# Mutating a nanobody against a molybdenum-pterin-binding protein

The starting design is a 121-residue nanobody: ELQLVESGGGLVQAGGSLTVSCAASGFEFEFYAVGWSRQAPGKERELVAGIVNERKIIYADTVKGRFTISRDNAKNTLYLQMNSLKPEDTAMYYCARIKNVNANKVRFDYWGQGTQVTVSG

It sits against a conjectural molybdenum-pterin-binding protein from Aquificota: MKKNEIKYKVWLEKDGEIIIGLGRDELLRKVQETGSIKKAAESIGISYKKALEYIKAMEKRTGKKLVETKRGGKERGGSSLTEEALILLNRFEKIKKDFDSLVRKLESNG

Here is the predicted structure of the unmutated complex.
């Protein structure tokens, strides 16, 4: 390809602190898909400890519970996304979709 | 006020098709994961289908290949197209928001009165 490609990054902040984006959205998506924070962390190439830190930070910054983990067992698939996490992820995906559409327009116009 | 109102149920012959729909109001529908459950007489409610997000749609094994879930965010409406209907699909069909997701396991909040689908044959 001879022409330049437009790249962008987008994330949401509140009071200067990251809420979602920059990998946190993919982490939540993988928790939903696998039911496991550990497997989700592995799939995106971060430590389990780092994944827990990301989730805790998002919950603190939104004031909402985002991931629930089943008690009383070592069973895989015991983690789930709450409705609040699903809403947050869907809102963020809409933002990314709109940016993608803009990029496509700009590249085709010139 | 949050409302989910199902419609489009009815009597249909085995092998036939039917579309049920759900009108949503009182919340920003496009950002919510939503789906369908059903309950036959004397049975527990079971998942039929759910739209978790644009990339993740879940179907119960019993309906895969026969049912299609879709949504129209501009009309705040959720749909379930049911083809190749069987007598065992007879149930009250409920629209709901998805409360919790773990892999392919989905928990719903059930808010509607449901719409009855009866398959004769």
């Amino acid at each position: 390809m001879k022409k330049n490609e437009i790249k962008y990054k987008v994330w949401l902040e509140k009071d200067g602190e990251i809420i979602i984006g920059l990998g946190r959205d993919e982490l939540l998506r993988k928790v939903q898909e696998t039911g496991s924070i550990k497997k989700a962390a592995e799939s995106i190439g971060i430590s389990y400890k780092k994944a827990l830190e990301y989730i805790k930070a998002m919950e603190k910054r939104t004031g909402k519970k985002l991931v629930e983990t089943k008690r009383g067992g070592k069973e895989r698939g015991g983690s789930s996304l709450t409705e609040e996490a699903l809403i947050l992820l869907n809102r963020f995906e809409k933002i990314k979709k709109d940016f993608d559409s803009l990029v496509r327009k700009l590249e085709s116009n010139g | 006020e949050l409302q989910l109102v199902e419609s489009g149920g009815g009597l249909v012959q085995a092998g036939g098709s039917l579309t049920v729909s759900c009108a949503a109001s009182g919340f920003e529908f496009e950002f919510y994961a939503v789906g369908w459950s059903r309950q036959a007489p004397g049975k527990e409610r079971e998942l039929v289908a759910g739209i978790v997000n644009e990339r993740k749609i879940i179907y119960a094994d019993t309906v895969k290949g026969r049912f299609t879930i879709s949504r129209d965010n501009a009309k705040n409406t959720l749909y379930l197209q049911m083809n190749s209907l069987k007598p065992e699909d007879t149930a009250m069909y409920y629209c709901a928001r998805i409360k919790n997701v773990n892999a392919n396991k989905v928990r719903f909040d059930y808010w509607g009165q449901g719409t009855q689908v009866t398959v004769s044959g």

Every structure and every verdict on binding here is computed, not measured. Numbering is sequential along each chain and follows no antibody scheme.

In the binder's CDR1, Phe31 rests against target Asn90, Arg91 and Lys94, while Glu28 forms a salt bridge with that arginine. CDR2 reaches target Gln32, Glu93 and Lys97. CDR3 makes backbone hydrogen bonds to target Gln32, Leu81 and Glu83. Each step mutates the working design, the best so far.

1. Is complex formation favoured by Lys56 to Ser, Asn100 to Ile and Val101 to Leu? It is predicted to be strongly disfavoured, and no reliable pose emerges. In the working design, Lys56 grazes target Gln32, Asn100 hydrogen-bonds to target Glu68 and Ser80, and Val101 nestles against target Gln32 and Leu86. Isoleucine cannot make side-chain hydrogen bonds and leucine may crowd the site, but neither effect is isolated.

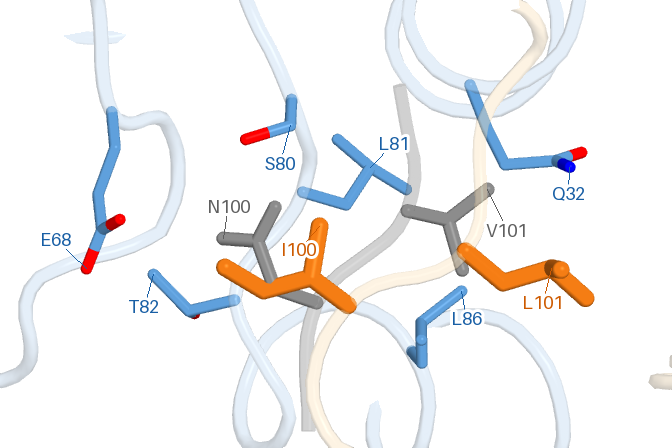
Asn100 to Ile and Val101 to Leu (old side chains gray, new orange) near target Gln32, Glu68, Ser80 and Leu86 (blue). Here and below, any dashes link polar atoms that lie close in one sampled model; only those that persist from model to model count as bonds in the text.

2. Do Asn100 to Gly, Val101 to Ile and Ala103 to Gly strengthen, weaken or preserve binding? They weaken it greatly, by this estimate, leaving the binder's placement uncertain. Val101 and Ala103 ordinarily bond through their backbones to target Leu81 and Gln32. The glycines may loosen this stretch, or the larger isoleucine may disturb its alignment.

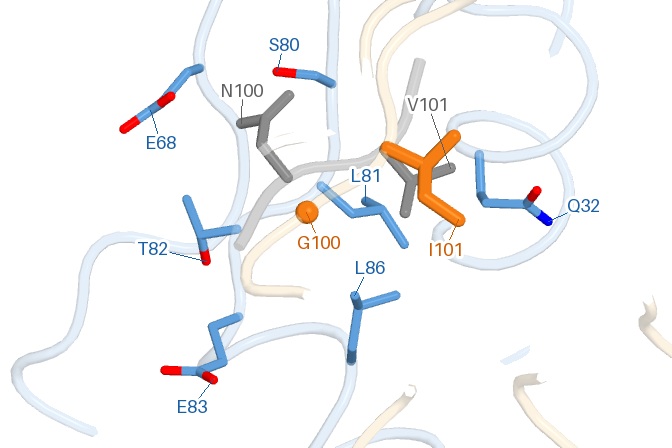
Val101 to Ile and Asn100 to Gly, overlaid on the earlier pose, near target Glu68, Leu81 and Leu86.

3. Might a variant with Phe31 to Tyr, Val101 to Ile and Asn102 to Gln bind more poorly? Yes, far poorer binding is expected, with no dependable pose. Each mutation enlarges a residue already in contact, including Asn102, which hydrogen-bonds to the backbone of target Ser79. Any of them could be responsible.

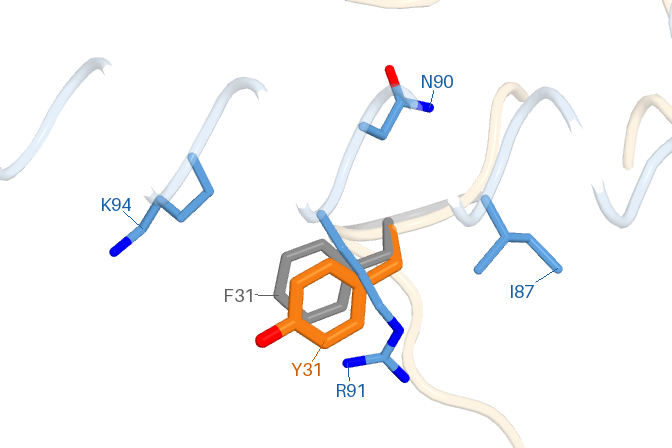
Phe31 to Tyr, overlaid on the earlier pose, near target Asn90, Arg91 and Lys94.

4. Could Phe31 to Tyr alone boost binding? No, predicted binding drops sharply, and the pose is again unresolved. Phe31 lies against target Asn90, Arg91 and Lys94, and tyrosine adds only a hydroxyl. That group may lack room or a hydrogen-bond partner beside this helix.

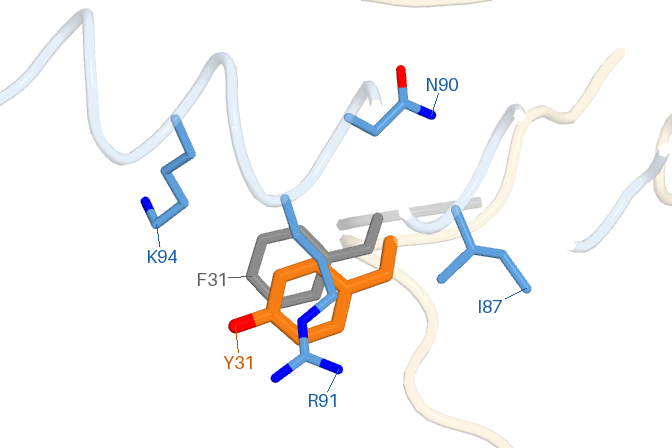
Phe31 to Tyr beside target Ile87, Asn90, Arg91 and Lys94.

5. Do Glu54 to Tyr, Lys56 to Phe and Asn100 to Gln raise predicted binding? They do, by a wide margin, and this becomes the working design. Tyr54 trades a salt bridge with target Lys97 for packing against target Glu93 and Lys97. Phe56 settles onto target Gln32, which lysine only brushes. Gln100 keeps the hydrogen bonds to target Glu68 and Ser80 and adds packing against the serine. Broader surface contact plausibly helps, though the credit cannot be divided here.

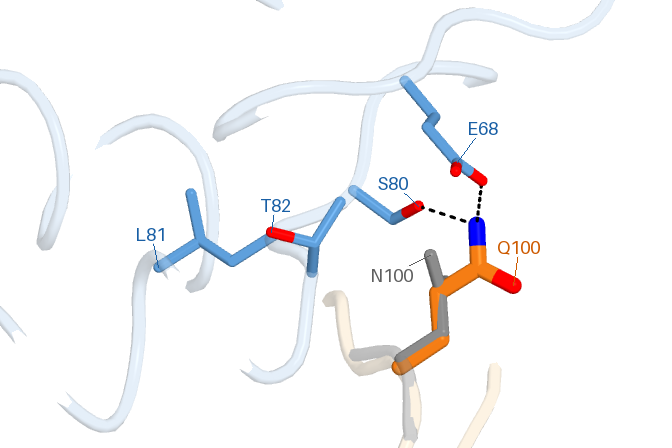
Asn100 to Gln beside target Glu68 and Ser80.

6. How does predicted affinity change with Lys99 to His? It falls, so lysine stays. Both residues make the same backbone hydrogen bond with target Glu83, and the contacts do not explain the loss.

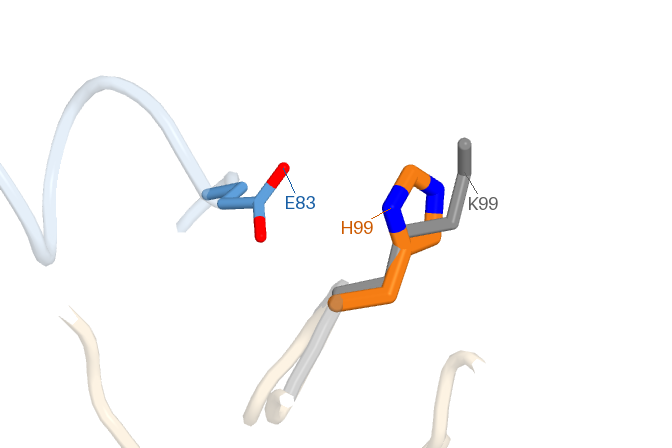
Lys99 to His beside target Glu83.

7. Is complex formation favoured by Glu28 to Ala, Val101 to Ile and Asn102 to Gln? It is heavily disfavoured in the model, which finds no convincing pose. Alanine cannot keep Glu28's salt bridge to target Arg91, and glutamine may not reproduce Asn102's hydrogen bonds to the backbone of target Gly77 and Ser79. Ile101 is also a recurring suspect.

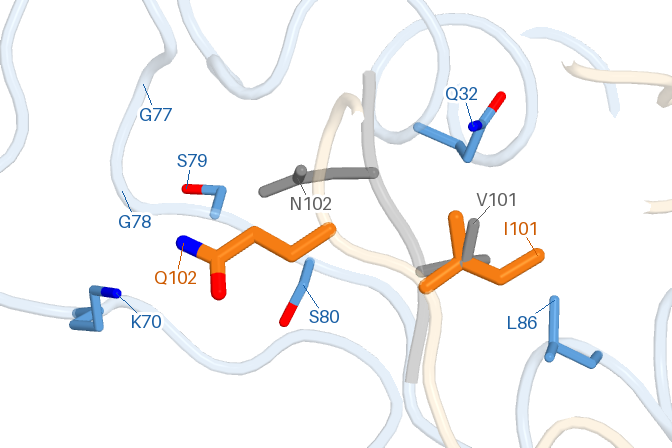
Asn102 to Gln and Val101 to Ile near target Gln32, Gly77, Ser79 and Leu86.

8. Do Phe56 to Pro, Val101 to Ile and Asn104 to Val strengthen, weaken or preserve binding? They weaken it severely, by this estimate, and the new contacts cannot be trusted. Proline removes the aromatic ring from target Gln32 and restricts the backbone, while Asn104 has only glancing contact with target Arg76 and Gly77 to lose. The share due to Ile101 is again unknown.

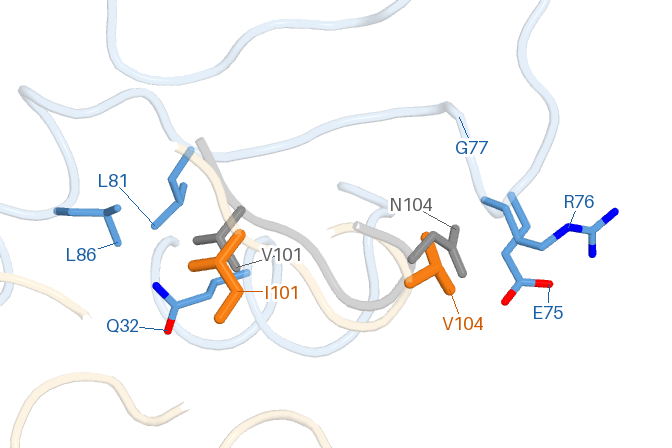
Val101 to Ile and Asn104 to Val near target Gln32, Arg76, Gly77 and Leu86.

9. Might the Tyr54 to Glu variant bind more poorly? No, similar binding is expected, and the working design keeps tyrosine. Packing against target Glu93 and Lys97 gives way to the original salt bridge with that lysine. The two seem comparably useful, suggesting that step 5 owes its gain mainly to Phe56, Gln100 or both.

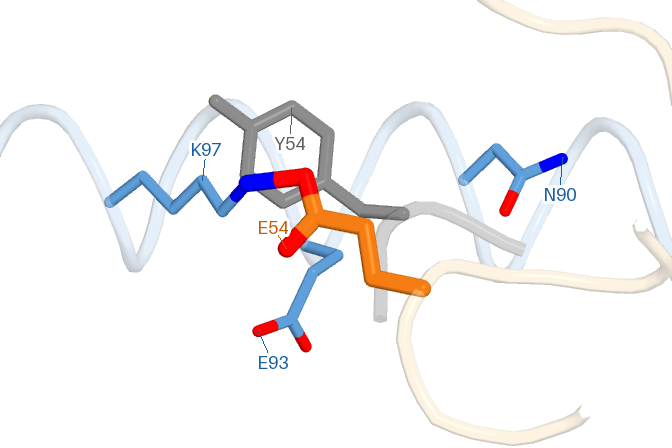
Tyr54 to Glu beside target Glu93 and Lys97.

10. Could Lys99 to Met boost binding? No, it is predicted to reduce binding. Methionine keeps the backbone bond to target Glu83 and adds packing there, and binder Lys105 no longer sits near the like charge of target Lys70. These changes look helpful, so they leave the decline unexplained.

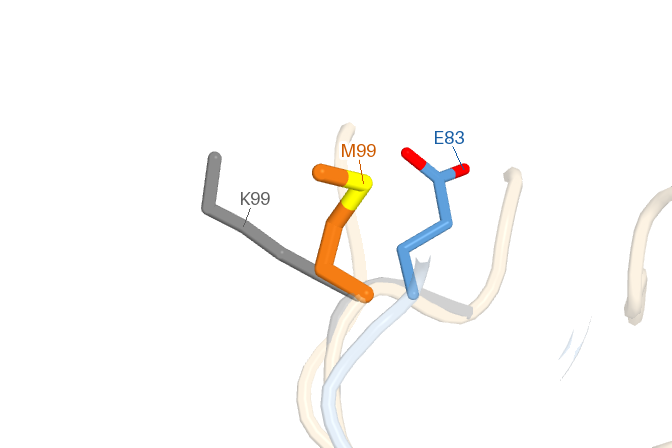
Lys99 to Met beside target Glu83.

11. Does Ala33 to Asn raise predicted binding? It doesn't; it lowers it drastically, and no credible pose remains. The binder's small Ala33 touches target Leu86. A larger, polar amide probably fits badly against that hydrophobic side chain.

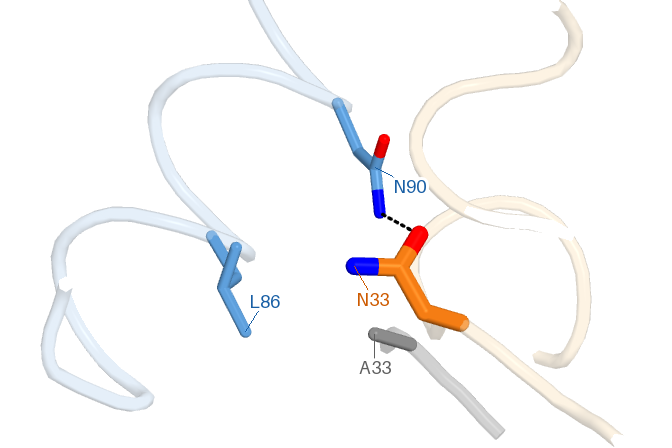
Ala33 to Asn beside target Leu86 and Asn90.

12. How does predicted affinity change with Val52 to Ile, Lys99 to Val and Asn102 to Gln? It holds about steady, and the mutations are not kept. Ile52 gains a backbone hydrogen bond to target Asn90, and Val99 adds packing against target Glu83. Gln102 lies along target Gly78, Ser79 and Ser80 but loses asparagine's hydrogen bonds. Gains and losses may cancel.

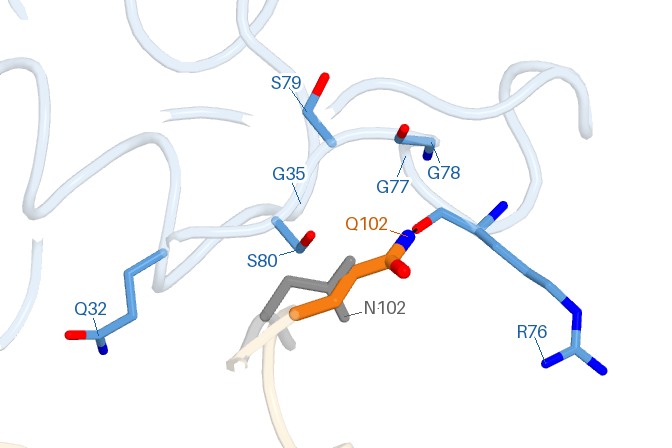
Asn102 to Gln beside target Gly77, Gly78, Ser79 and Ser80.

13. Is complex formation favoured by Phe31 to Asn, Tyr32 to Lys and Tyr54 to Ala? It is predicted to be strongly disfavoured, with no settled pose. All of these remove aromatic rings from one target helix, including the ring of binder Tyr32 that covers target Glu83 and Ile87. Since position 54 can do without its ring in step 9, the CDR1 losses are the likelier cause.

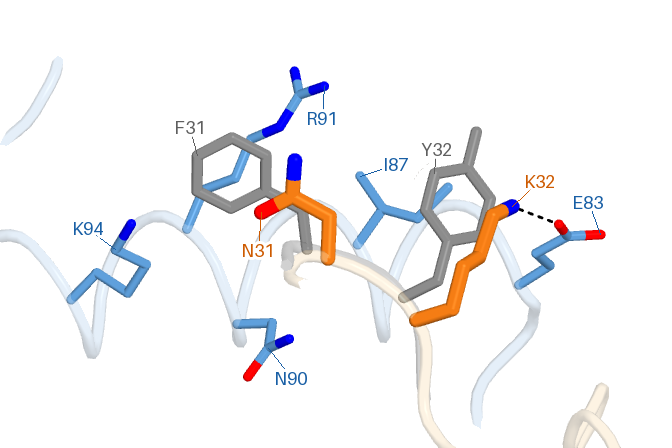
Phe31 to Asn and Tyr32 to Lys near target Glu83, Ile87, Arg91 and Lys94.

14. Do Lys99 to Val, Asn102 to Gln and Ala103 to Gly strengthen, weaken or preserve binding? They strengthen it, by this estimate, and all enter the working design. Val99 adds packing against target Glu83, Gln102 rests on target Ser79 and Ser80 without the former hydrogen bonds, and Gly103 keeps the backbone bond to target Gln32. Glycine may ease the loop into place, but step 12 also differs at position 52, so its role is not isolated.

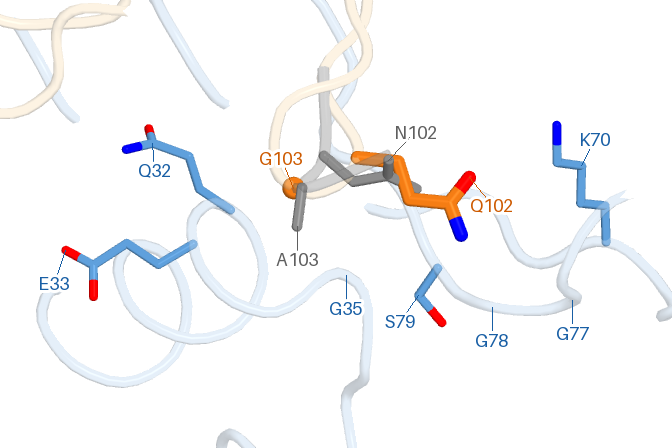
Asn102 to Gln and Ala103 to Gly near target Gln32, Gly35 and Ser79.

15. Might a variant with Glu30 to Pro, Arg97 to His and Gly103 to Thr bind more poorly? Yes, much poorer binding is expected. Arg97's salt bridge to target Glu83 becomes a hydrogen bond, and position 30 loses a faint contact with target Lys94. Thr103 keeps its backbone bond and adds contact with target Thr34. The lost charge pair is a plausible cause, although proline or threonine could also strain a loop.

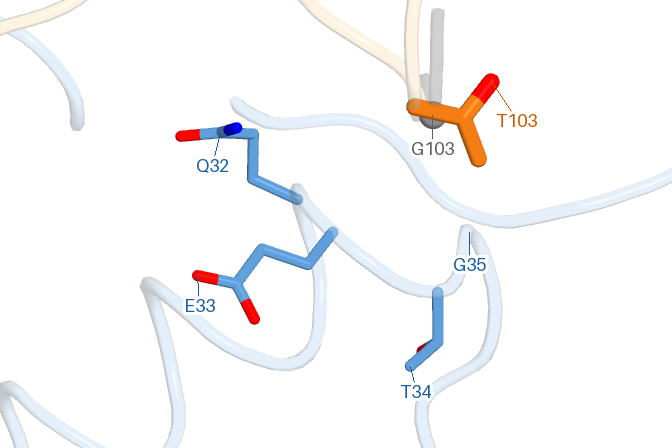
Gly103 to Thr beside target Gln32 and Thr34.

16. Could Phe31 to Tyr, Tyr54 to Glu and Gln100 to Gly boost binding? No, computed binding falls steeply, and the binder cannot be placed reliably. Tyr31 is already costly alone in step 4. Glycine also removes the side chain that reaches target Glu68 and Ser80, while glutamate replaces a tyrosine now hydrogen-bonded to target Glu93.

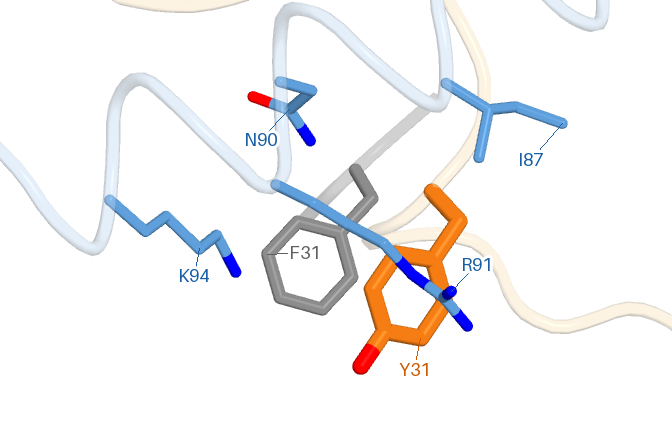
Phe31 to Tyr near target Asn90, Arg91 and Lys94.

17. Do Glu28 to Ala, Phe31 to Tyr and Phe56 to Thr raise predicted binding? They don't; they lower it. The salt bridge to target Arg91 disappears, and Thr56 only skims target Gln32 and Glu33. Tyr31 finds a place here against target Arg91 and Lys94 but loses hold of target Asn90. New CDR3 hydrogen bonds to target Gly77 and Gln32 apparently cannot compensate.

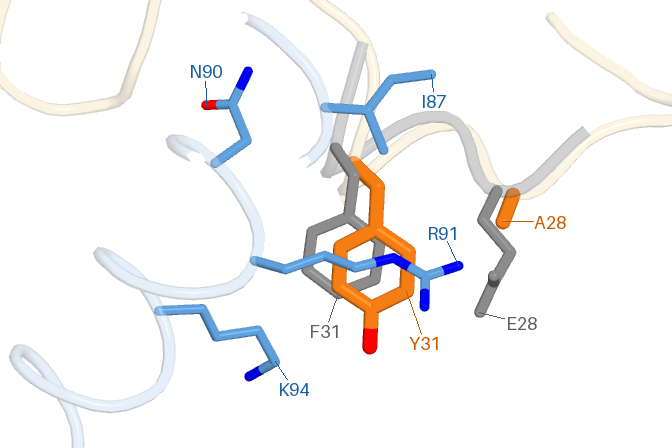
Phe31 to Tyr and Glu28 to Ala near target Asn90, Arg91 and Lys94.

18. How does predicted affinity change with Phe31 to Gln? It falls a long way. The backbone hydrogen bond to target Asn90 survives, but packing against target Asn90, Arg91 and Lys94 vanishes, as does binder Glu28's salt bridge. The ring probably covers the hydrocarbon portions of those side chains and may hold target Arg91 in position for pairing.

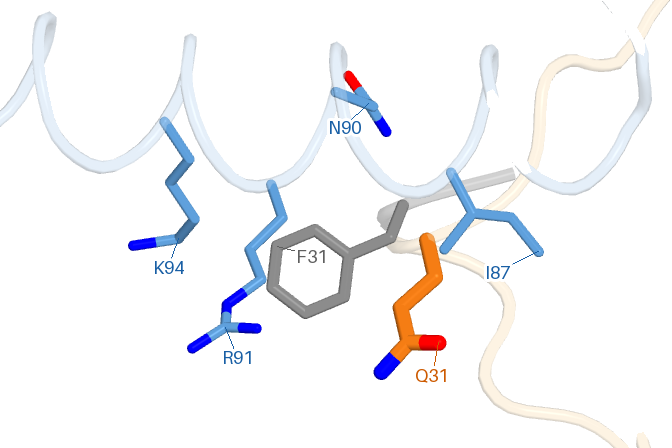
Phe31 to Gln beside target Asn90, Arg91 and Lys94.

19. Is complex formation favoured by Asn53 to Tyr? It is predicted to be favoured, and the mutation is kept. Tyrosine retains a hydrogen bond to target Gln32 and adds packing against target Arg29, Gln32, Leu89 and Glu93. Nearby, binder Ala33 and Val52 close onto target Leu86, and Tyr54 gains a backbone hydrogen bond to target Glu93. Filling this space seems to outweigh losing Phe31's backbone bond to target Asn90 and Tyr54's contact with target Lys97.

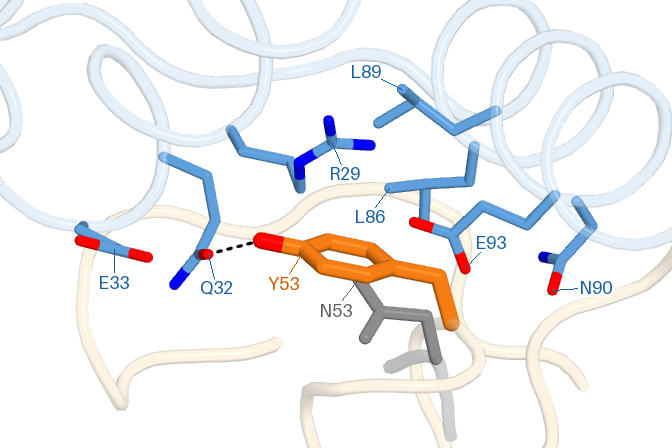
Asn53 to Tyr among target Arg29, Gln32, Leu89 and Glu93.

The best design overall carries Asn53 to Tyr, Glu54 to Tyr, Lys56 to Phe, Lys99 to Val, Asn100 to Gln, Asn102 to Gln and Ala103 to Gly. Its interface is modelled with confidence, and it is predicted to bind far better than the start.

Its sequence is: ELQLVESGGGLVQAGGSLTVSCAASGFEFEFYAVGWSRQAPGKERELVAGIVYYRFIIYADTVKGRFTISRDNAKNTLYLQMNSLKPEDTAMYYCARIVQVQGNKVRFDYWGQGTQVTVSG

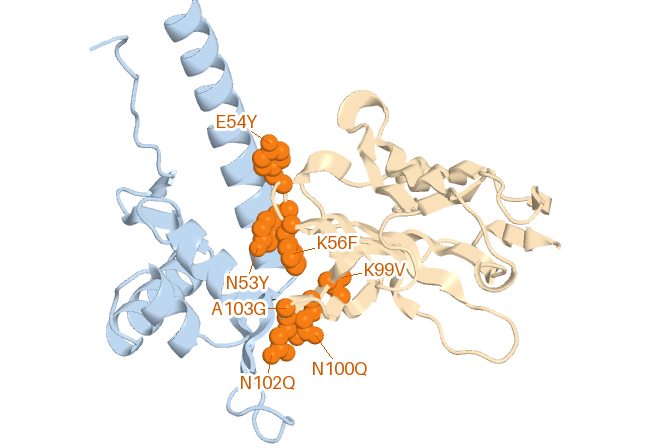
The final complex, with the target pale blue, the binder pale orange and side chains that differ from the start as orange spheres.

Along the target helix running through Glu83 and Lys94, the predictions favour aromatic packing supported by salt bridges. Binder Phe31 is the clearest preference, outperforming both tyrosine and glutamine. Tyr32 packs beside it, while Glu28 and Arg97 pair with target Arg91 and Glu83. Around target Gln32, they favour rings at binder position 53 and possibly 56, whereas position 54 accepts tyrosine or glutamate.

In CDR3, the favoured designs keep backbone bonds to target Gln32, Leu81 and Glu83, with an amide at binder position 100, valine at 101 and a small residue at 103, though this evidence comes from combined mutations. The predictions argue against asparagine in place of the small Ala33, against histidine or methionine at 99 and, less directly, against enlarging Val101 or giving up the salt bridges made by Glu28 and Arg97.